Researcher: A tryptophan stands out on one strand of this site, with tyrosines and prolines nearby. The target is a phage head-tail adaptor, and the binder is a 65-residue helical minibinder.

Target sequence: MPFYKQGITDIPTYNDGKFRLFEICQTKTTNVIDYLKDTGKDIWFEELSISDRLKFEAEDRKKKITYKIRIPQIKEITSLNVVKIGNIYHKVYNTYHFTNKNGYKQTDLTLELYPRARLEEEINDKN

Starting binder: NDELEHALEMLEQLSYGLDEGGNLDYFKLVINRAEDIMKRYPASKEDKQRLKKYKKIYKKYKKKQ

Folding the sequences together gives this model.
């Protein structure tokens, strides 16, 4: 009798969407202002479902979860990053780094709405 | 060609993690996919040079294993 082999048909594609990666930075002035520095990195992702439990837990903390996405593993992404999908900015709420059953290293990002994005060029742009 | 551009962008994205012992086997699969697309559709000189760059990167990291 044949045995089922894991993973021969489970090749990641990461073709559901693309985000632009930003870093949250702060001004060095007495009135500290958060701003976003563009890293120049575009990252393709697979979209995942968001559980009702995660939505309820985030709502208790007054956070609006927007996406859960999967990418090839990038350990440098933390909660100090923001991603832009379309015209909307999302702060990284949680990261989960793992190796899937087929040996592919992946990162799951849980994202929350980031409504007051201020870009680096908006701080330094005069003329 | 959207399919080729996605593959080449995936190779750039995957290269961000190769120094940390990233997905080298998956990187090779995407190289092979890009090559297969180029057999079926015309590719610009720029896109051929992009793929050549990633093939050199793959050979570099394959030797480090």
């Amino acid at each position: 009798m044949p045995f089922y082999k894991q993973g021969i048909t489970d090749i990641p594609t990461y073709n559901d969407g693309k985000f632009r990666l930003f870093e949250i930075c702060q001004t060095k002035t007495t009135n500290v202002i958060d701003y976003l520095k563009d890293t120049g990195k575009d990252i393709w992702f697979e979209e995942l479902s968001i559980s009702d439990r995660l939505k309820f837990e985030a709502e208790d903390r007054k956070k609006k979860i927007t996406y859960k996405i999967r990418i090839p593993q990038i350990k440098e992404i933390t909660s100090l990053n923001v991603v832009k999908i379309g015209n909307i900015y999302h702060k990284v709420y949680n990261t989960y780094h793992f190796t899937n059953k087929n040996g592919y290293k992946q990162t799951d990002l849980t994202l929350e709405l980031y409504p007051r994005a201020r870009l680096e060029e908006e701080i330094n742009d005069k003329n | 060609n959207d399919e080729l551009e996605h593959a080449l962008e995936m190779l750039e994205q995957l290269s961000y993690g190769l120094d940390e012992g990233g997905n080298l086997d998956y990187f090779k699969l995407v190289i092979n996919r890009a090559e297969d697309i180029m057999k079926r559709y015309p590719a610009s000189k720029e896109d051929k040079q992009r793929l050549k760059k990633y093939k050199k990167i793959y050979k570099k990291y394959k030797k480090k294993q």

How does the binder sit?

Modeller: Its first helix lies across target Trp44, Ile43 and Pro72, the following loop meets target Lys105, and its second helix reaches target Pro12, Tyr14 and Tyr104. All structures and binding effects here are computed predictions, and none is a measurement. Each trial alters the binder and is compared with the incumbent, the best design so far.

Researcher: What about Glu9→Lys with Tyr26→Trp? Glu9 forms a salt bridge with target Lys18 and a hydrogen bond to Trp44. Tyr26 rests against target Pro12, Tyr14 and Tyr104, hydrogen-bonding to Pro12's backbone.

Modeller: The pair is predicted to be beneficial and becomes the incumbent. Lys9 lies against target Trp44, while Trp26 keeps the tyrosine's neighbours and adds Ile11. The binder shifts, its His6 leaving the target and its Tyr16 gaining Ile74. A broader ring on nonpolar surface may outweigh the lost polar bonds, though neither substitution is isolated.

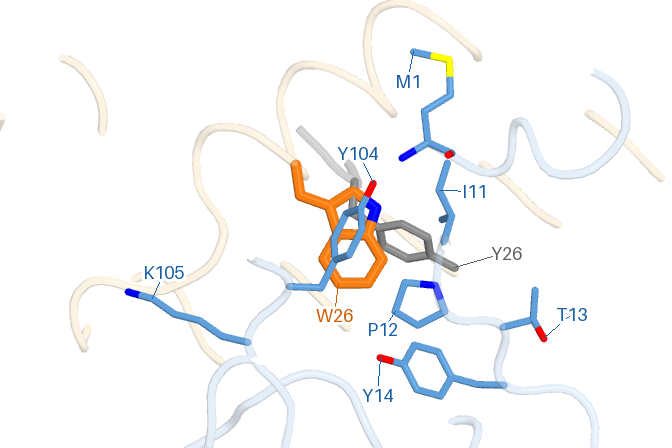
Tyr26→Trp near target Ile11, Pro12, Tyr14 and Tyr104, with the old side chain gray, the new one orange and target residues blue. Dashes in these pictures mark polar contacts in a single prediction; some don't hold up in repeat predictions, and the text doesn't count them.

Researcher: Gln13 hydrogen-bonds to the backbone of target Trp44 and contacts that residue and Pro72. Tyr16 lies against target Lys41, Ile43 and Ile74. How do Gln13→Trp and Tyr16→Arg fare?

Modeller: They are predicted to be strongly deleterious, and the binder has no reliable placement. Tryptophan probably cannot reproduce the glutamine's bond, and arginine suits two isoleucines and a lysine poorly.

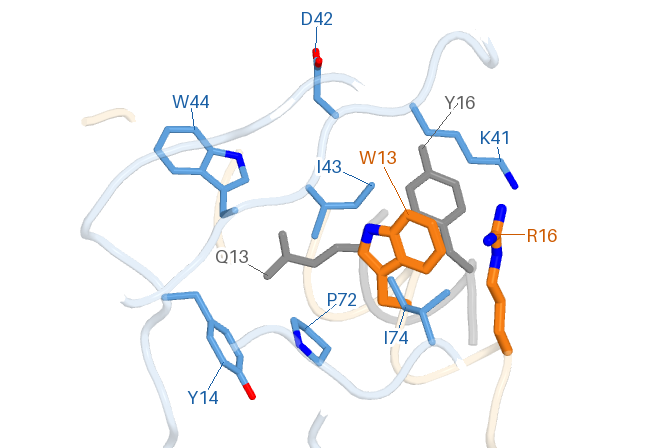
Gln13→Trp and Tyr16→Arg near target Lys41, Ile43, Trp44 and Pro72.

Researcher: And Leu14→Lys with Glu20→Leu? Leu14 touches target Pro72. Glu20, in the loop, lies against target Lys75 and near the like charge of Glu76.

Modeller: A strongly deleterious effect is predicted, with no dependable pose. Lysine may put a charge against the nonpolar proline, while leucine gives up any attraction to Lys75.

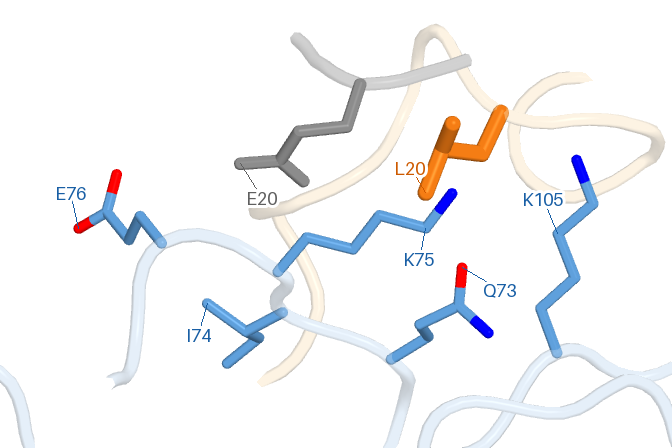
Glu20→Leu, overlaid on the earlier design's pose, near target Lys75 and Glu76.

Researcher: Suppose Glu20→Ala, beside target Lys75, comes with Trp26→Tyr, where the tryptophan covers target Ile11, Pro12, Tyr14 and Tyr104.

Modeller: That is also predicted to be strongly deleterious. The binder moves, with Ala20 still touching Lys75. Tyr26 regains the bond to Pro12's backbone but misses Tyr14, so lost aromatic contact and lost charge could both matter.

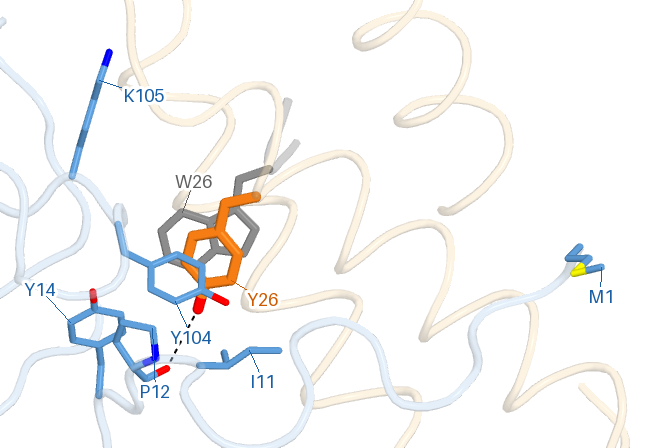
Trp26→Tyr near target Ile11, Pro12, Tyr14 and Tyr104.

Researcher: What of Glu12→Lys and Gln13→Leu? Glu12 only grazes target Asp42, while Gln13 bonds to Trp44's backbone.

Modeller: The prediction is deleterious. Lys12 finds no lasting partner, and the binder's Lys9 leaves Trp44. Leu13 contacts target Tyr14, Ile43 and Pro72 but cannot form the hydrogen bond, which suggests that nonpolar contact alone is a poor replacement here.

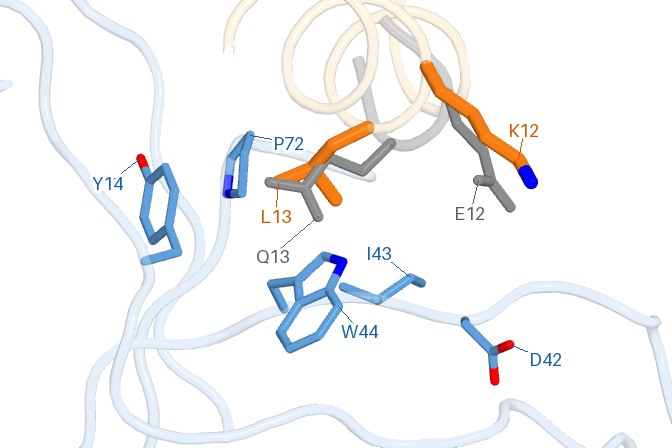
Gln13→Leu and Glu12→Lys near target Tyr14, Asp42, Ile43, Trp44 and Pro72.

Researcher: Take Glu20→Trp, next to target Lys75 and Glu76, with Trp26→Leu, on the patch around target Pro12.

Modeller: This trial is predicted to be deleterious. Trp20 lies along Lys75 and Glu76. Leu26 keeps Ile11 and Tyr104 but loses Pro12 and Tyr14, so it seems too small to span the patch.

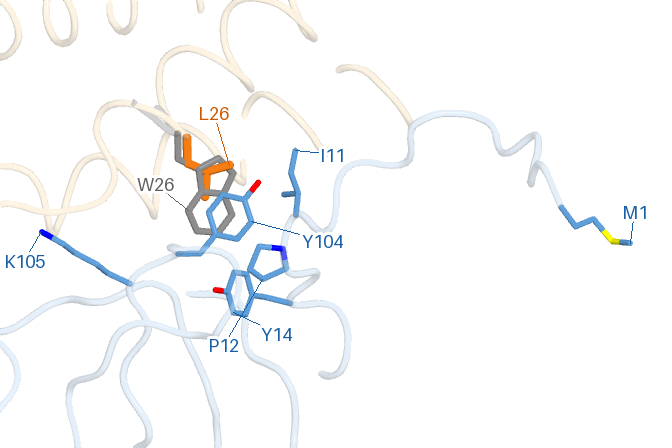
Trp26→Leu near target Ile11, Pro12, Tyr14 and Tyr104.

Researcher: Asn23 rests on target Lys105 and hydrogen-bonds to its backbone. What happens with Asn23→Asp plus Tyr16→Trp, where the tyrosine meets target Lys41, Ile43 and Ile74?

Modeller: Together they are predicted to be strongly deleterious, leaving the binding mode uncertain. Aspartate preserves asparagine's shape, so the bulkier ring at 16 is the likelier cause, but this trial cannot separate them.

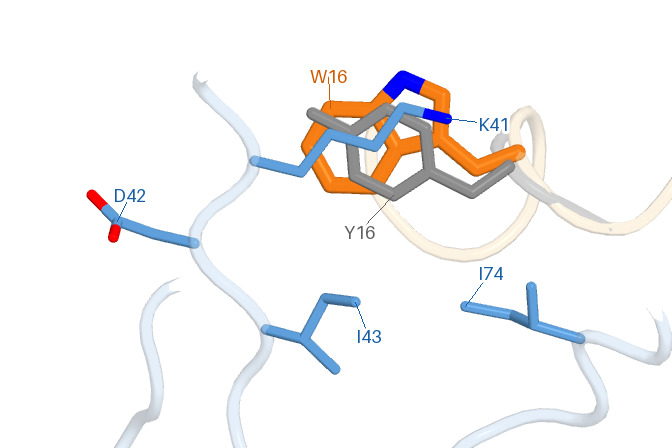
Tyr16→Trp near target Lys41, Asp42, Ile43 and Ile74.

Researcher: Leu29 has no stable contact with the target. How does Leu29→Phe do alongside Trp26→Tyr, which replaces the ring on target Pro12 and Tyr14?

Modeller: The combination is predicted to be deleterious. Phe29 reaches target Ile8 and Ile11, and Tyr26 bonds to Pro12's backbone, but Tyr14 again loses its contact with position 26. The gains apparently do not compensate.

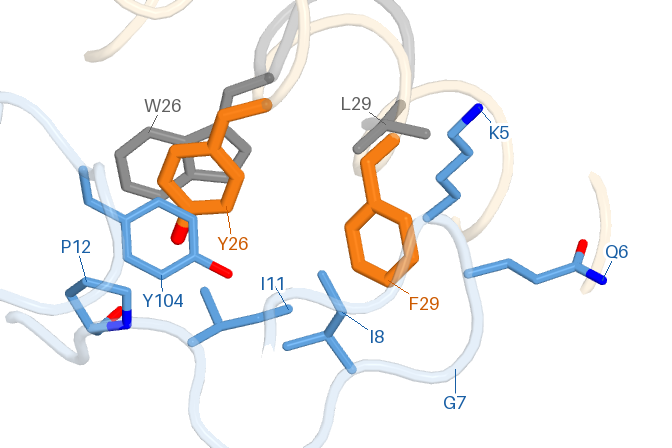
Trp26→Tyr and Leu29→Phe near target Ile8, Ile11, Pro12 and Tyr104.

Researcher: What if Leu29→Phe is paired with Glu12→Leu? Of the old residues, only Glu12 even brushes the target, at Asp42.

Modeller: That is predicted to be neutral, so the incumbent stays. Leu12 meets target Trp44, and Phe29 meets Met1, Phe3, Tyr4 and Ile11. Added contact at the rim need not pay. Phe29 seems tolerable, which points toward Tyr26 as the previous trial's problem.

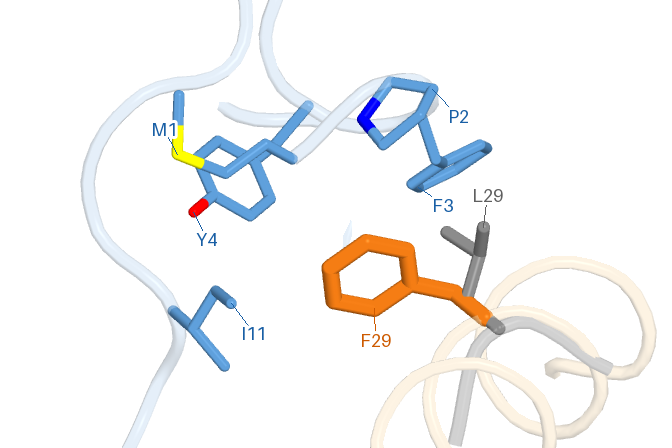
Leu29→Phe near target Met1, Phe3, Tyr4 and Ile11.

Researcher: Consider Val30→Leu, where the valine has no regular target partner, with Trp26→Tyr on the Pro12 and Tyr14 patch.

Modeller: The predicted effect is deleterious. Leu30 stays clear of the target, and Tyr26 holds only Ile11 and Tyr104. Reduced coverage by the smaller ring is the likely reason.

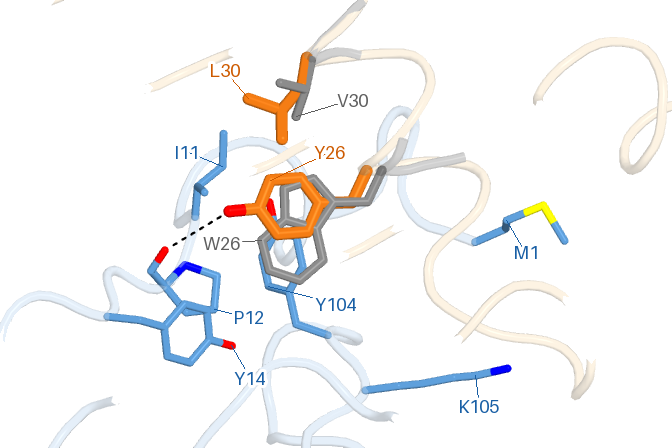
Trp26→Tyr and Val30→Leu near target Ile11, Pro12, Tyr14 and Tyr104.

Researcher: Gly22 just skims target Lys105. What about Gly22→Trp together with Tyr16→Trp, beside target Lys41, Ile43 and Ile74?

Modeller: These are predicted to be strongly deleterious, and no convincing pose emerges. Trp16 again falls under suspicion, but glycine permits backbone angles that tryptophan resists, so the loop may suffer too.

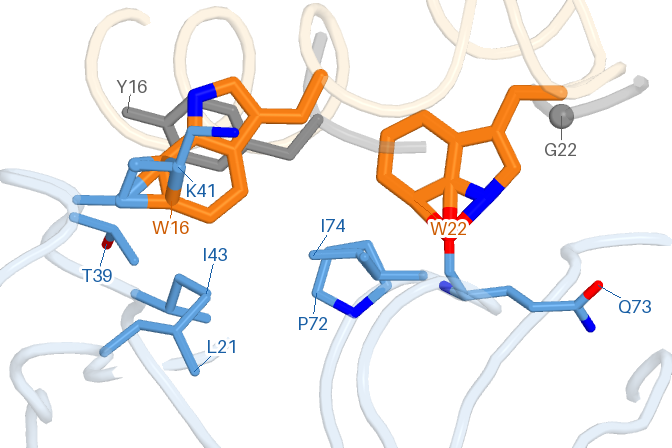
Tyr16→Trp and Gly22→Trp near target Lys41, Ile43, Pro72 and Ile74.

Researcher: And Glu12→Gln with Gln13→Glu, exchanging the acid near target Asp42 and the amide that touches Trp44 and Pro72?

Modeller: The exchange is predicted to be deleterious. Gln12 makes no sustained contact. Glu13 keeps the bond to Trp44's backbone but loses Pro72, and the binder's Met10 leaves target Tyr14. The bond alone seems insufficient, perhaps because a charge is costly to bury here.

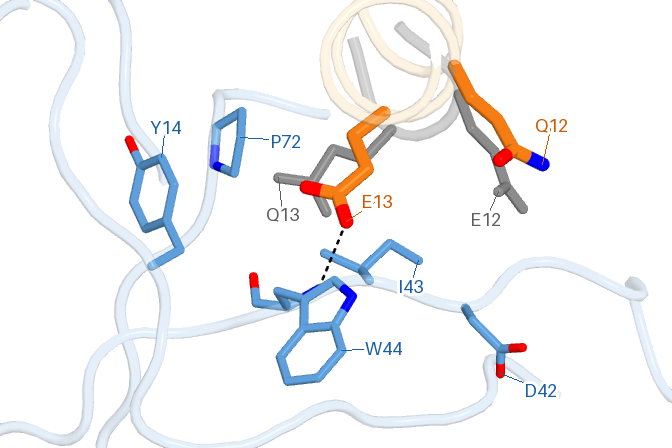
Gln13→Glu and Glu12→Gln near target Tyr14, Asp42, Trp44 and Pro72.

Researcher: Glu20→Arg reverses the charge beside target Lys75 and Glu76. How does it fare with Leu29→Phe, where the leucine is off the interface?

Modeller: Strongly deleterious, by the prediction, with no trustworthy pose. Since Phe29 appears tolerable elsewhere, Arg20 is the likelier cause. Repulsion from Lys75 may outweigh any attraction to Glu76.

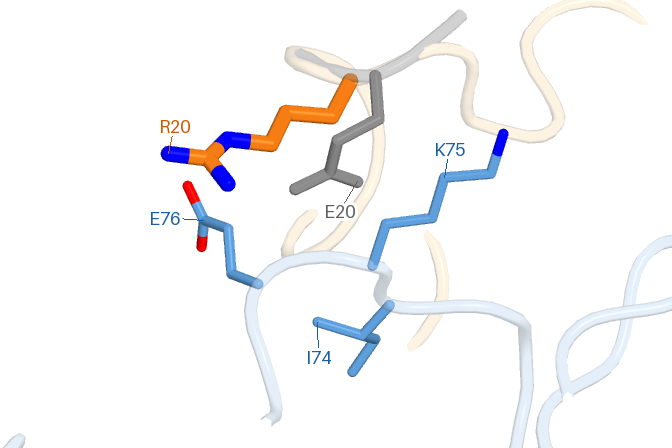
Glu20→Arg near target Ile74, Lys75 and Glu76.

Researcher: What about Asn23→Asp with Arg33→His? Asn23 bonds to the backbone of target Lys105, and Arg33 has no consistent target contact.

Modeller: This pair is predicted to be beneficial, and the new incumbent carries both. Asp23 keeps its hold on Lys105 and adds a salt bridge to target Lys5, while His33 settles against Phe3. The binder's Glu20 gains a backbone hydrogen bond to target Glu76, although its Asp19 also approaches that like charge. An acid between lysines and a ring against phenylalanine both make chemical sense, and either could explain the gain. It also strengthens the case against Trp16 in the earlier pairing with Asp23.

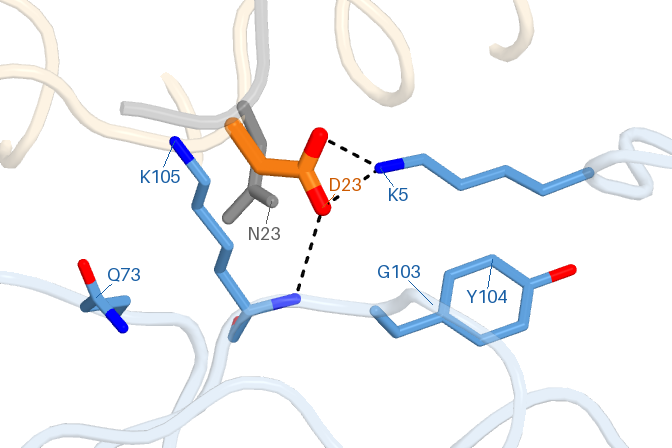
Asn23→Asp near target Lys5, Tyr104 and Lys105.

Researcher: In this incumbent, Trp26 contacts target Pro12, Tyr14 and Tyr104, while Lys28 has no steady partner on the target. What do Trp26→Tyr and Lys28→Arg do?

Modeller: They are predicted to be strongly deleterious, and the binder's position becomes uncertain. Lysine to arginine is conservative, so the smaller ring is the more plausible cause, though no contacts are available to confirm it.

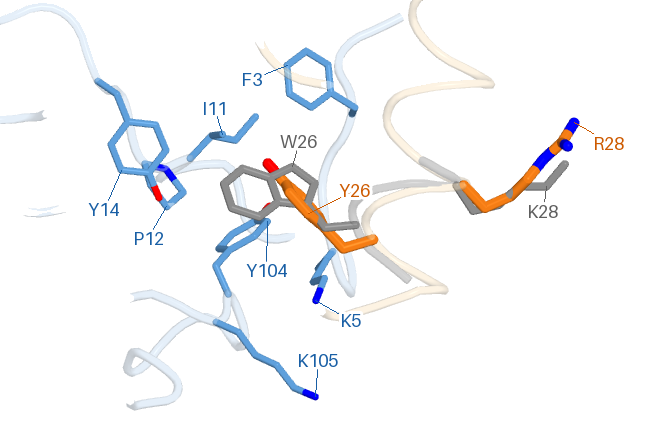
Trp26→Tyr and Lys28→Arg, overlaid on the earlier design's pose, near target Pro12, Tyr14 and Tyr104.

Researcher: Gln13→Asn and Leu14→Ala shorten two residues that touch target Pro72, the first also bonding to Trp44's backbone. What follows?

Modeller: The shortening is predicted to be strongly deleterious, with no well-defined pose. Asparagine may fall short of the backbone, and alanine probably leaves the proline less covered.

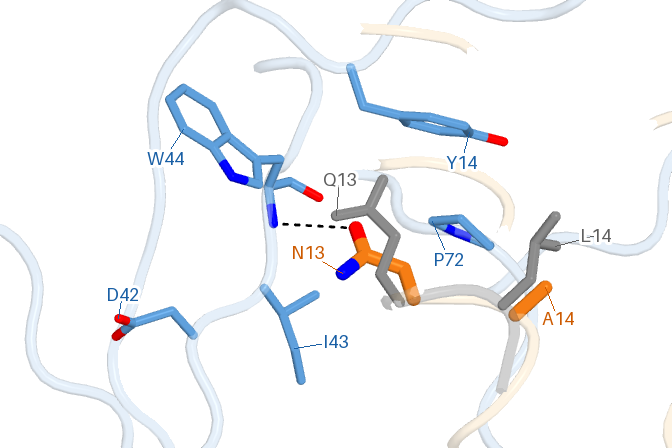
Gln13→Asn and Leu14→Ala near target Tyr14, Trp44 and Pro72.

Researcher: Lys63, on the third helix, does not engage the target. How does Lys63→Arg do with Trp26→Tyr, at target Pro12, Tyr14 and Tyr104?

Modeller: This is predicted to be strongly deleterious. Arg63 remains uninvolved, while Tyr26 leaves Pro12 and Tyr14, keeping Tyr104 and bonding to Lys105's backbone. The binder shifts: its His6 and Met10 find new partners, but Met10 loses target Tyr14, Tyr16 loses Ile74, and Gly21 loses its bond to Lys105. The tryptophan seems to hold the whole arrangement in register.

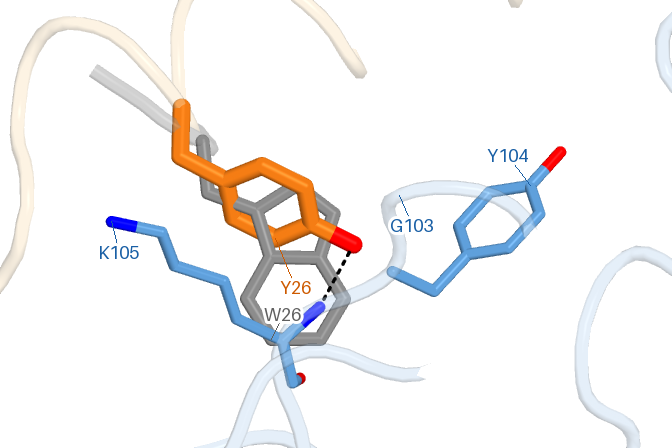
Trp26→Tyr, with the old binder overlaid on the new pose, near target Gly103, Tyr104 and Lys105.

Researcher: Which design comes out best overall?

Modeller: The one carrying Glu9→Lys, Asn23→Asp, Tyr26→Trp and Arg33→His. It is predicted to improve on the start, and its interface is modelled with confidence.

Final binder: NDELEHALKMLEQLSYGLDEGGDLDWFKLVINHAEDIMKRYPASKEDKQRLKKYKKIYKKYKKKQ

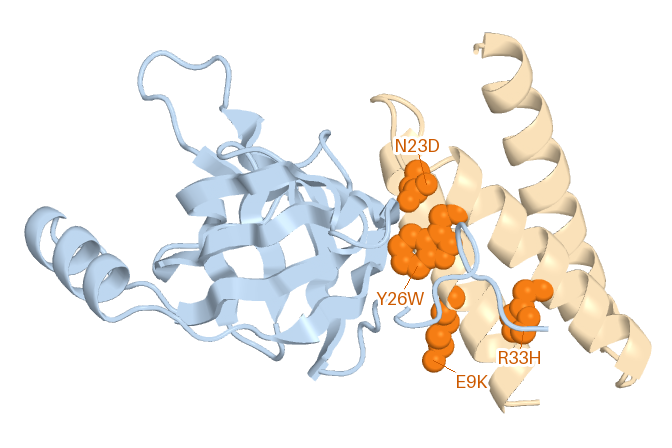
The whole final complex, with the target pale blue, the binder pale orange and side chains that differ from the start as orange spheres.

Researcher: So what does this target want from a binder?

Modeller: With the caution that every substitution comes paired with another, the predictions favor a large aromatic at binder position 26, where tryptophan spans target Pro12, Tyr14 and Tyr104. On the first helix they favor a neutral amide long enough to reach Trp44's backbone at 13, leucine against Pro72 at 14, and tyrosine against Lys41, Ile43 and Ile74 at 16. Lys9 and Met10 add contact with target Trp44 and Tyr14, respectively.

In the loop, they favor glutamate at 20 beside target Lys75, despite nearby Glu76, and aspartate at 23 between Lys5 and Lys105, together with histidine at 33 against Phe3. They weigh against shrinking positions 13, 14 or 26, placing tryptophan or arginine at 16, crowding the glycine at 22, or giving up the acid at 20. Extra nonpolar contact at 12 and 29 brings no predicted gain.